Target, calpastatin from Hymenobacter lapidarius: MGTTNNMQRFVDAQASSYQTALSEIKNGKKRSHWMWYIFPQIQGLGLSETARFYALADVREAAAYLAHPVLGSRLLEISRALLRLESADARHILGSPDDLKLKSSMTLFALVGTDPVFQQVLNKFYQGSPDDKTLRIVAAQ

Starting minibinder: QAKGVKLSKKERKELKQRIYARIFKRFGVKPGGSPSKRNRKQSKRLRKELDKILSKMSPERLIKFAKLLEEFEKQ

A model of the two together, with the target as the first chain:
């Protein structure tokens, strides 16, 4: 088993915040700070200490996140909640730059996962276009 | 054995085409939509960025990336 303790940082952050994040998404507007650990990105995109702390090191860690019984289930649930929204305007729902973080996160999980939800989010909010910075980082690893 | 991997020009081209096909299938063309000028421009841009990425890869990394995409697609 790899570094299962790496997933604990997400479990800890989400213990008090996941239901708030889900509720805000269901209501069509992000109002609090949870983007880094609810929609994780590949390492190399964010420069802040927080962005680096919650970044996924590689595609193996992204796959492990998705396979995690709590974290993976939550990611599927909140991604499906985005699909149920009438609005397709990620910038309005999430603000800047969190709309870009969603694109990068959905690109990463569409690569490592089999559930169609991640590509469906890209289709709805980004005309199906993946985040090329994410593709570049993954290809270079 | 993957140590000191060599790829002929033909083998490299075939491997890149496999990568393109998988990436474009997943991201390049939306299901059920007709091609539009905008969609063609976006697909061209994605191809150009992929050309940049893949042209600089070692044979070992090309093989690894192609296998990675194939592995996740089969699930």
């Amino acid at each position: 088993m790899g570094t299962t303790n790496n997933m604990q940082r997400f479990v800890d952050a989400q213990a008090s915040s996941y239901q708030t994040a889900l509720s805000e998404i269901k209501n069509g507007k992000k109002r609090s700070h949870w983007m880094w650990y609810i929609f994780p990105q590949i390492q190399g995109l964010g420069l802040s200490e927080t962005a680096r702390f919650y970044a996924l090191a590689d595609v193996r860690e992204a796959a492990a996140y998705l396979a995690h019984p709590v974290l993976g289930s939550r990611l599927l649930e909140i991604s499906r909640a985005l699909l149920r929204l009438e609005s397709a305007d990620a910038r309005h729902i999430l603000g800047s730059p969190d709309d870009l973080k969603l694109k990068s996160s959905m690109t990463l999980f569409a690569l490592v996962g089999t559930d169609p939800v991640f590509q469906q989010v890209l289709n709805k909010f980004y005309q199906g276009s993946p985040d090329d910075k994410t593709l570049r980082i993954v290809a270079a690893q | 054995q993957a140590k000191g991997v060599k790829l002929s020009k033909k083998e490299r081209k075939e491997l890149k085409q496999r990568i393109y096909a998988r990436i474009f299938k997943r991201f390049g063309v939306k299901p059920g939509g007709s091609p539009s000028k905008r969609n063609r421009k976006q697909s061209k841009r994605l191809r150009k960025e992929l050309d940049k990425i893949l042209s600089k890869m070692s044979p070992e990394r090309l093989i690894k990336f192609a296998k990675l995409l194939e592995e996740f697609e089969k699930q």

All structures and outcomes here are predicted by a model, and none has been measured in an experiment.

## Design 1: K64D

K64, in the binder's third helix, hydrogen-bonds to the backbone of the target's Q141. Can aspartate take its place?

Prediction: The swap is computed to be unfavorable, and the binder cannot be placed reliably. A short, negative side chain may be unwelcome near the target's chain end. The starting sequence remains the working design.

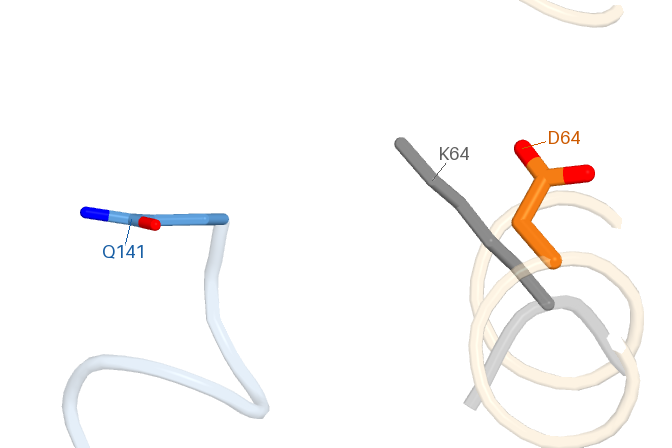
K64D near the target's Q141, with the old side chain gray, the new one orange and target residues blue. Each close-up shows one of several predicted models, with close polar atoms joined by dashes; the text counts only contacts that most of the models share.

## Design 2: K64Q, F72W

Also in helix 3, F72 rests against the target's A63 and V112. What happens if it grows to tryptophan while K64 becomes glutamine?

Prediction: Predicted affinity is lower, and the binding arrangement is uncertain. The larger ring may crowd the site, or the lost charge may matter. Neither swap is kept.

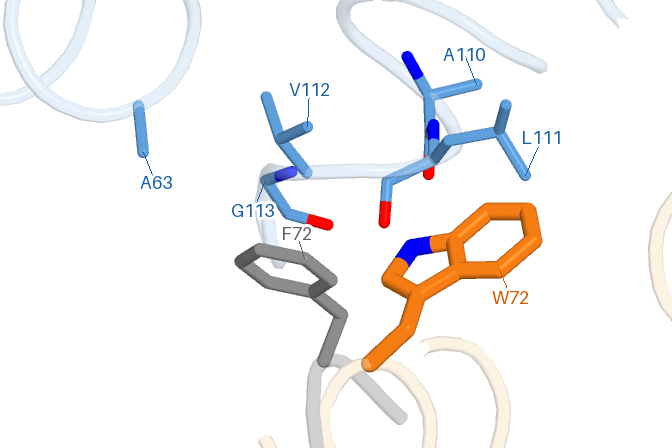
F72W laid onto the earlier pose, with the target's A63 and A110 to G113.

## Design 3: L46A

The binder's L46, in helix 2, lies against the target's P130. Is alanine enough?

Prediction: The design comes out behind in the prediction, with no dependable pose. A methyl group probably cannot cover the nonpolar proline ring as leucine does. L46 stays.

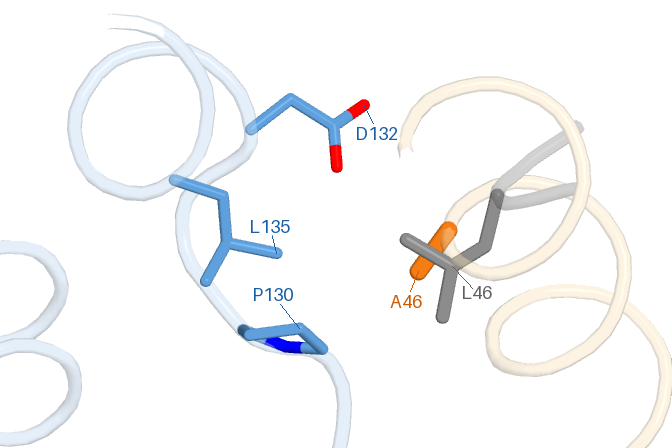
L46A with the target's P130, D132 and L135.

## Design 4: F27Y, K56E, F72I

F27 in helix 1 touches the target's T107, A110, L111, L122 and P130. K56 in helix 2 has no steady partner, and F72 meets the target's A63 and V112. How do these swaps fare together?

Prediction: Predicted affinity is higher, and this becomes the working design. Y27 hydrogen-bonds to the target's T107 backbone and reaches Q119 and L135, while leaving L111. E56 forms a salt bridge with the target's R136, and I72 shifts to its V59 and L111. The added hydroxyl and the charge pairing are plausible contributors, but no swap can be credited alone.

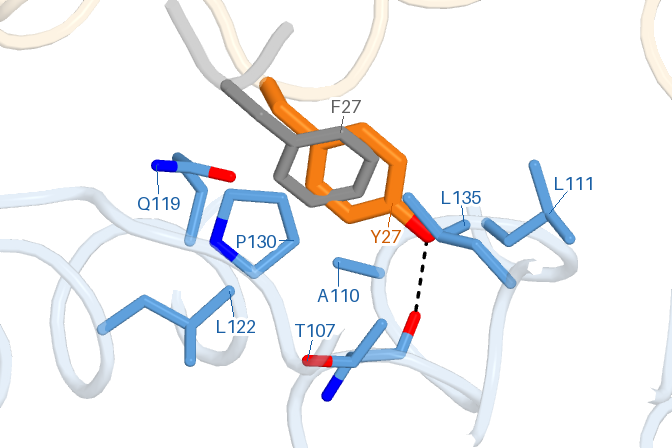
F27Y among target residues including T107, L122, P130 and L135.

## Design 5: R26H, F65D, Q75L

R26 in helix 1 hydrogen-bonds to the backbone of the target's L111 and G113. F65 in helix 3 covers the target's V138 and A139, while the terminal Q75 only grazes the surface. What do these swaps do?

Prediction: The predicted effect is strongly negative, and no pose is trustworthy. Putting aspartate against a nonpolar patch is a likely cost, though the other swaps may contribute. All are dropped.

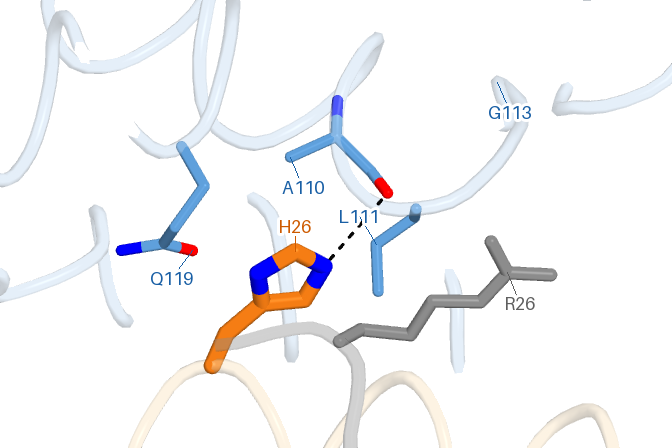
R26H with the target's A110, L111, G113 and Q119.

## Design 6: I53T, K64R

I53 in helix 2 sits against the target's L135 and R136, and K64 still holds the target's Q141. Can threonine and arginine stand in?

Prediction: Predicted affinity is much lower, with the binder's placement unresolved. Threonine offers less nonpolar surface and favors helices less, which may explain this, but K64R cannot be excluded. The working design stands.

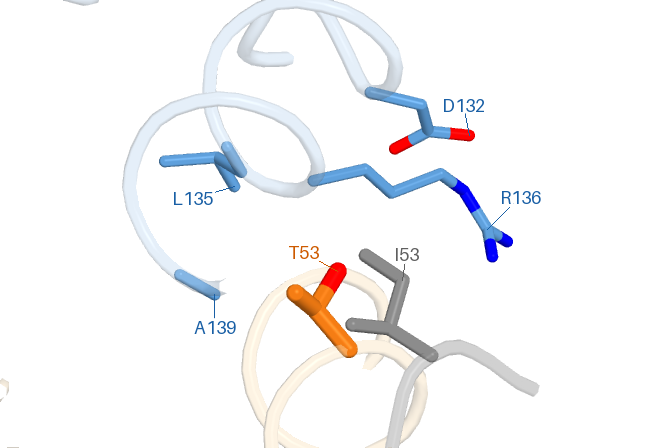
I53T with the target's D132, L135, R136 and A139.

## Design 7: R26Q

R26 leans on the target's L111 and bonds to the backbone there and at G113. What if it becomes glutamine?

Prediction: This design comes out ahead in the prediction and is carried forward. Q26 hydrogen-bonds to the target's A110 backbone and touches A110 and L111, while the binder's Y27 lets go of A110. A neutral amide may suit this uncharged helix end, bonding without partly burying a charge.

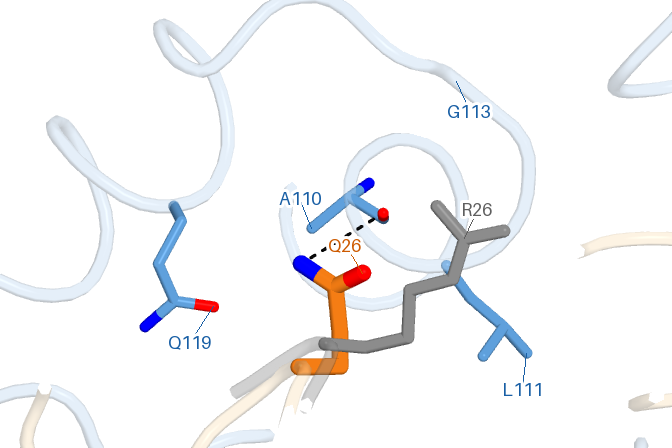
R26Q with the target's A110, L111, G113 and Q119.

## Design 8: Q42R, E49M

In helix 2, Q42 hydrogen-bonds to the backbone of the target's Q127, and E49 sits against the target's D132, another negative charge. How do arginine and methionine compare?

Prediction: Predicted affinity is much higher, and both swaps enter the working design. R42 hydrogen-bonds to the target's N123 and touches G128, while M49 spans its P130 and D132. Trading charge repulsion for nonpolar contact probably helps, although the swaps are not separated. The gain comes even as the binder's K64 releases Q141 and its K52 nears the target's positive R136.

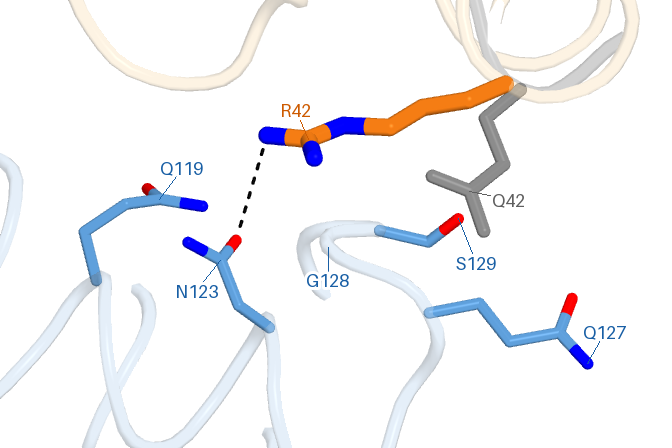
Q42R with the target's Q119, N123 and Q127 to S129.

## Design 9: Y27H, K52D, F65V

Y27 bonds to the target's T107 and touches L122, P130 and L135. K52 in helix 2 is near the target's R136, and F65 covers its V138 and A139. What follows from shrinking all three and reversing the charge at 52?

Prediction: The combination is computed to be very unfavorable, without a reliable pose, and is discarded. Lost nonpolar bulk at 27 and 65 may outweigh any attraction aspartate offers.

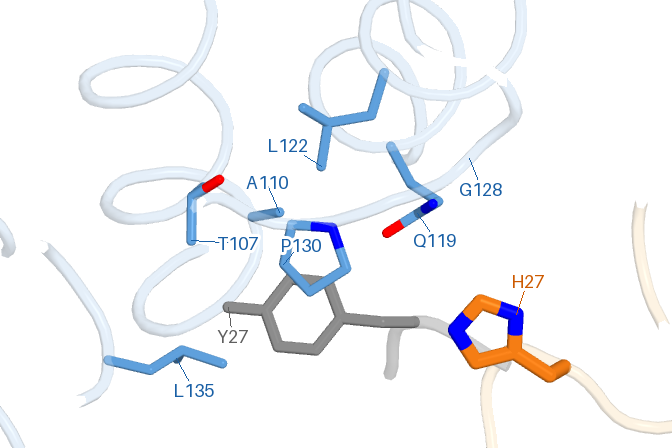
Y27H laid onto the earlier pose, with target residues including T107, L122, P130 and L135.

## Design 10: S34K, R61K, K67R

R61 in helix 3 hydrogen-bonds to the backbone of the target's A139, A140 and Q141. The binder's S34, in a loop, and K67, in helix 3, have no lasting contacts. Do these swaps matter?

Prediction: Predicted affinity is about the same, so nothing is adopted. K61 only brushes the target's A140, and the other two remain unengaged. The bonds from R61 may be worth less than they appear.

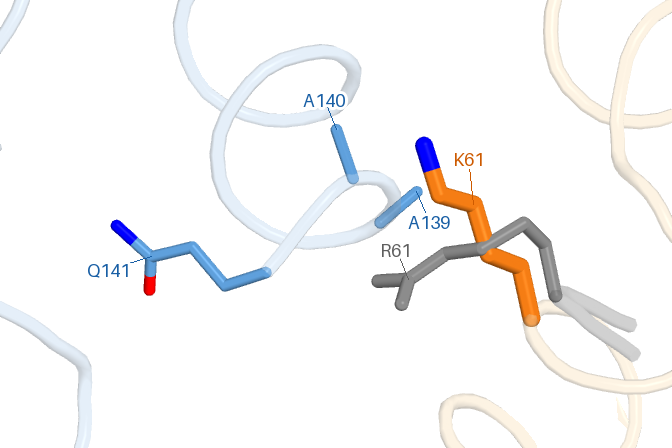
R61K with the target's A139, A140 and Q141.

## Design 11: A2L, K52R, R61K

The binder's A2, near its chain start, has no steady partner. K52 lies near the target's R136, and R61 bonds to the target's tail. What does this combination change?

Prediction: The predicted effect is neutral, and the working design holds. L2 stays unengaged and K61 makes only glancing contact. R52 forms a salt bridge with the target's D132 but remains near R136, so attraction and repulsion may offset each other.

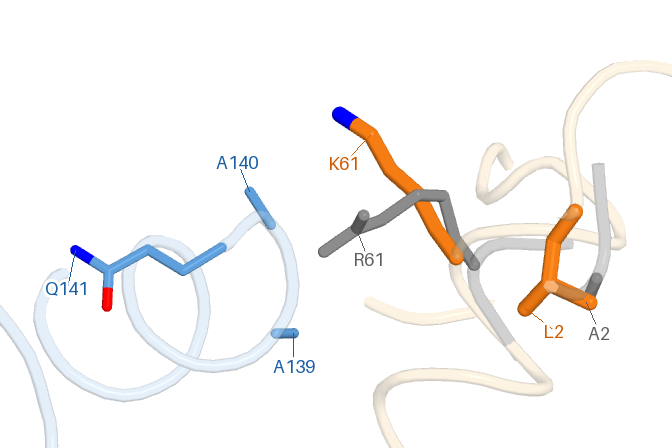
R61K and A2L, with the target's A139, A140 and Q141.

## Design 12: R22L, M49I, R61K

R22 in helix 1 skims the target's L111, and M49 spans its P130 and D132. What happens when they become leucine and isoleucine, alongside R61K?

Prediction: The design falls behind in the prediction and is set aside. L22 finds no partner, I49 loses the target's P130, and K61 bonds only to A140. The binder's Q26 also loses A110. Since R61K was tolerated earlier, the other swaps are likelier causes; branched isoleucine may lack methionine's reach.

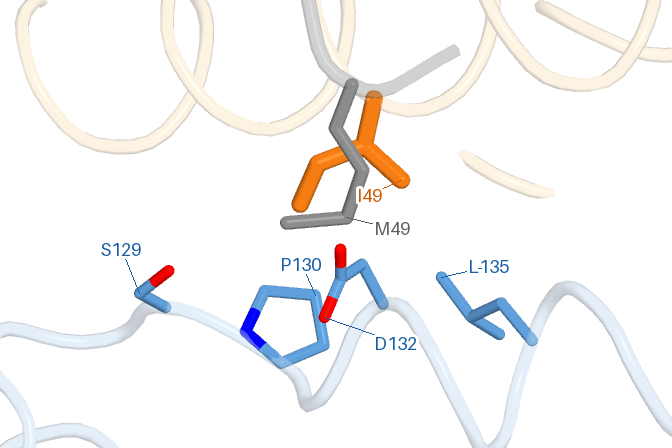
M49I with the target's S129, P130, D132 and L135.

## Design 13: Y27I

Y27 combines a hydrogen bond to the target's T107 with contacts to L122, P130 and L135. Can isoleucine do the job?

Prediction: Predicted affinity is lower, so Y27 stays. I27 touches the target's A110, L111 and P130 but loses T107, L122 and L135. The binder's Q26 gains backbone bonds, and R42 switches partners. The site probably needs the ring's reach, and perhaps its hydroxyl.

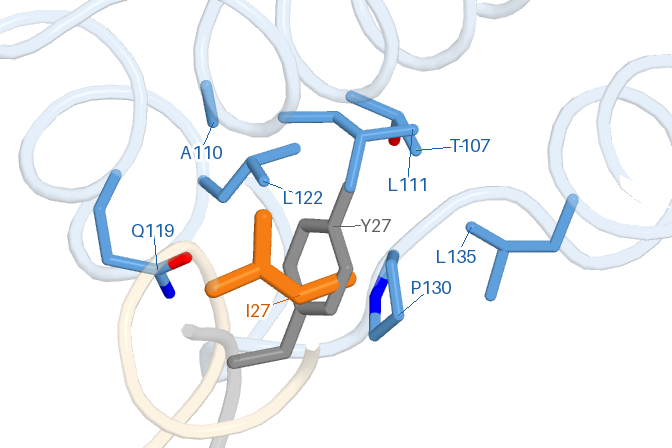
Y27I among target residues including T107, A110, L111, L122 and P130.

## Design 14: G28N, R38A

Neither G28, in the loop after helix 1, nor R38, in helix 2, steadily touches the target. Are they free to change?

Prediction: The predicted effect is negative, and both swaps are dropped. N28 grazes the target's Q119, A38 stays clear, and contacts of the binder's Q26 and Y27 shift. The contacts do not explain the loss, though glycine may help the loop turn.

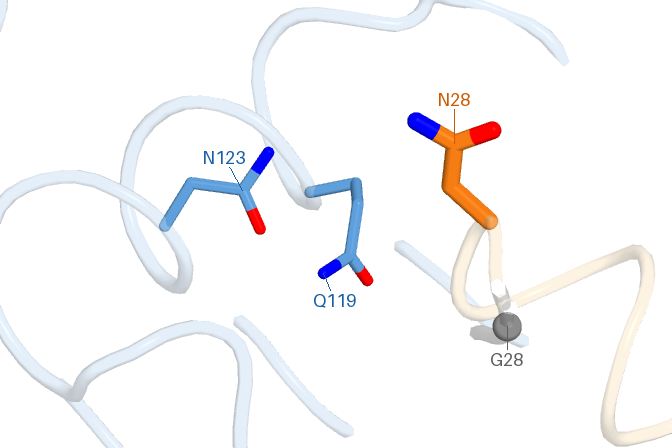
G28N near the target's Q119 and N123, with the old binder laid onto the new pose.

## Design 15: K52R, M57L

K52 is close to the target's R136, and M57, in the loop after helix 2, rests on the target's A139. How do these conservative swaps fare?

Prediction: They come out level in the prediction and are not kept. R52 remains near R136, and L57 still meets A139, suggesting that either nonpolar side chain serves.

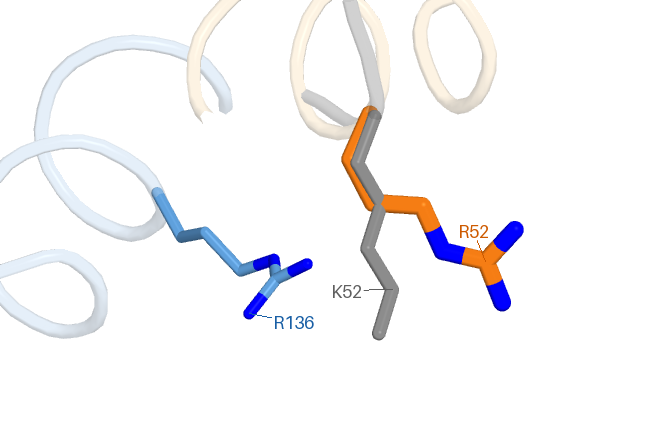
K52R beside the target's R136.

## Design 16: K52R, R61K

K52 faces the target's R136, and R61 bonds along its A139 to Q141. What if lysine and arginine trade places?

Prediction: Predicted affinity is essentially unchanged, as is the working design. R52 pairs with the target's D132, and K61 retains a backbone bond to A140. Both sites seem to accept either basic residue.

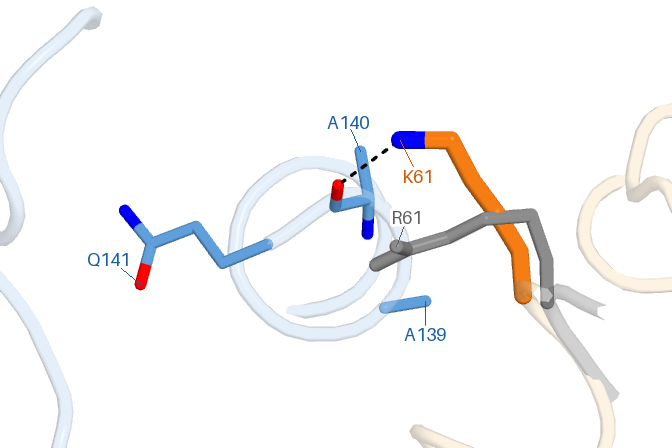
R61K with the target's A139, A140 and Q141.

## Design 17: Y27R, L69T

Y27 lies among the target's T107, L122, P130 and L135, while L69 in helix 3 lightly touches its L111. Can arginine and threonine replace them?

Prediction: The design comes out far behind in the prediction, with no credible pose, and is rejected. A charge in this largely nonpolar site is probably costly, and threonine may also weaken the binder's helix.

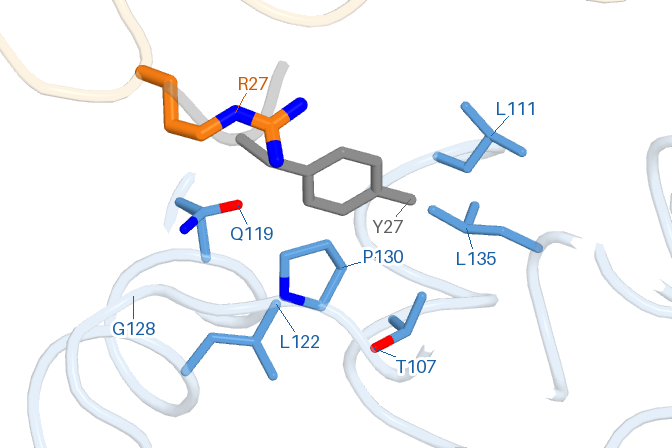
Y27R laid onto the earlier pose, with target residues including T107, L122, P130 and L135.

## Design 18: K52R

K52 sits near the like charge of the target's R136. What does arginine do on its own?

Prediction: The swap is computed to be neutral, and K52 stays. R52 bridges to the target's D132 while still neighboring R136. An exposed salt bridge may gain little over interacting with water.

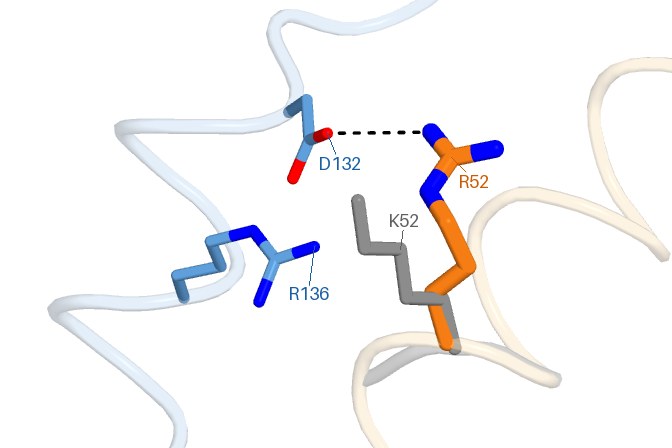
K52R with the target's D132 and R136.

## Design 19: Q26Y, L68I, I72Y

Q26 bonds to the target's A110 and touches L111. In helix 3, L68 meets the target's V59, and I72 meets V59 and L111. What do two tyrosines and an isoleucine do here?

Prediction: Predicted affinity is far lower, and the pose is uncertain. The rings may crowd the target's L111, though no single swap can be blamed. None is kept.

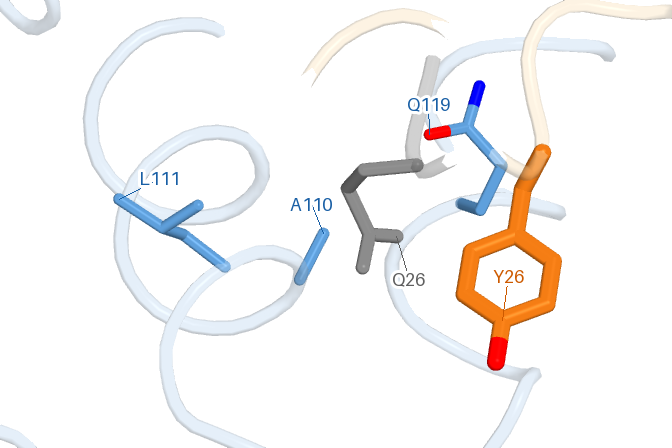
Q26Y laid onto the earlier pose, with the target's A110, L111 and Q119.

## What the target wants

Design 8 is the best overall, carrying R26Q, F27Y, Q42R, E49M, K56E and F72I. Its predicted affinity is much higher than the start's, and its interface is modelled with confidence.

Final sequence: QAKGVKLSKKERKELKQRIYARIFKQYGVKPGGSPSKRNRKRSKRLRKMLDKILSEMSPERLIKFAKLLEEIEKQ

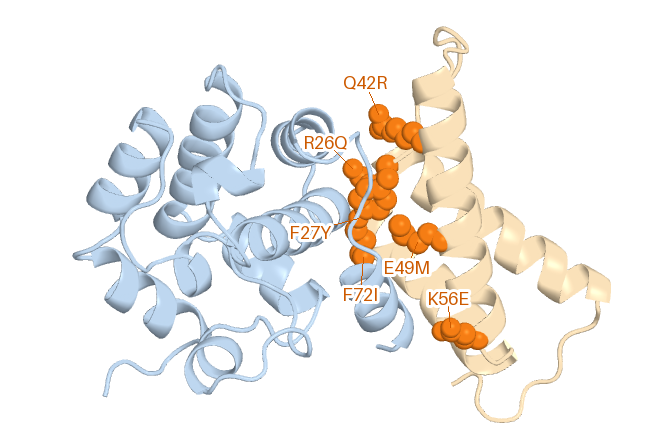
The final complex, with the target pale blue, the binder pale orange and side chains changed from the start as orange spheres.

The predictions favor tyrosine at binder position 27, bonding to the target's T107 backbone amid L122, P130 and L135, with glutamine at 26 against the target's A110. They favor nonpolar side chains elsewhere: L46 and M49 over the target's P130, I53 on its L135, methionine or leucine at 57 and F65 by its A139, and L68 and I72 by its V59.

In the favored design, polar contacts join the binder's R42 to the target's N123, R45 to S129 and E56 to R136. Binder positions 52 and 61 accept lysine or arginine.

The predictions argue against isoleucine at 27, alanine at 46 and aspartate at 64. Less certainly, because these swaps came in groups, they disfavor histidine or arginine at 27, small or polar residues at 53 and 65, and bulky rings at 26 and 72.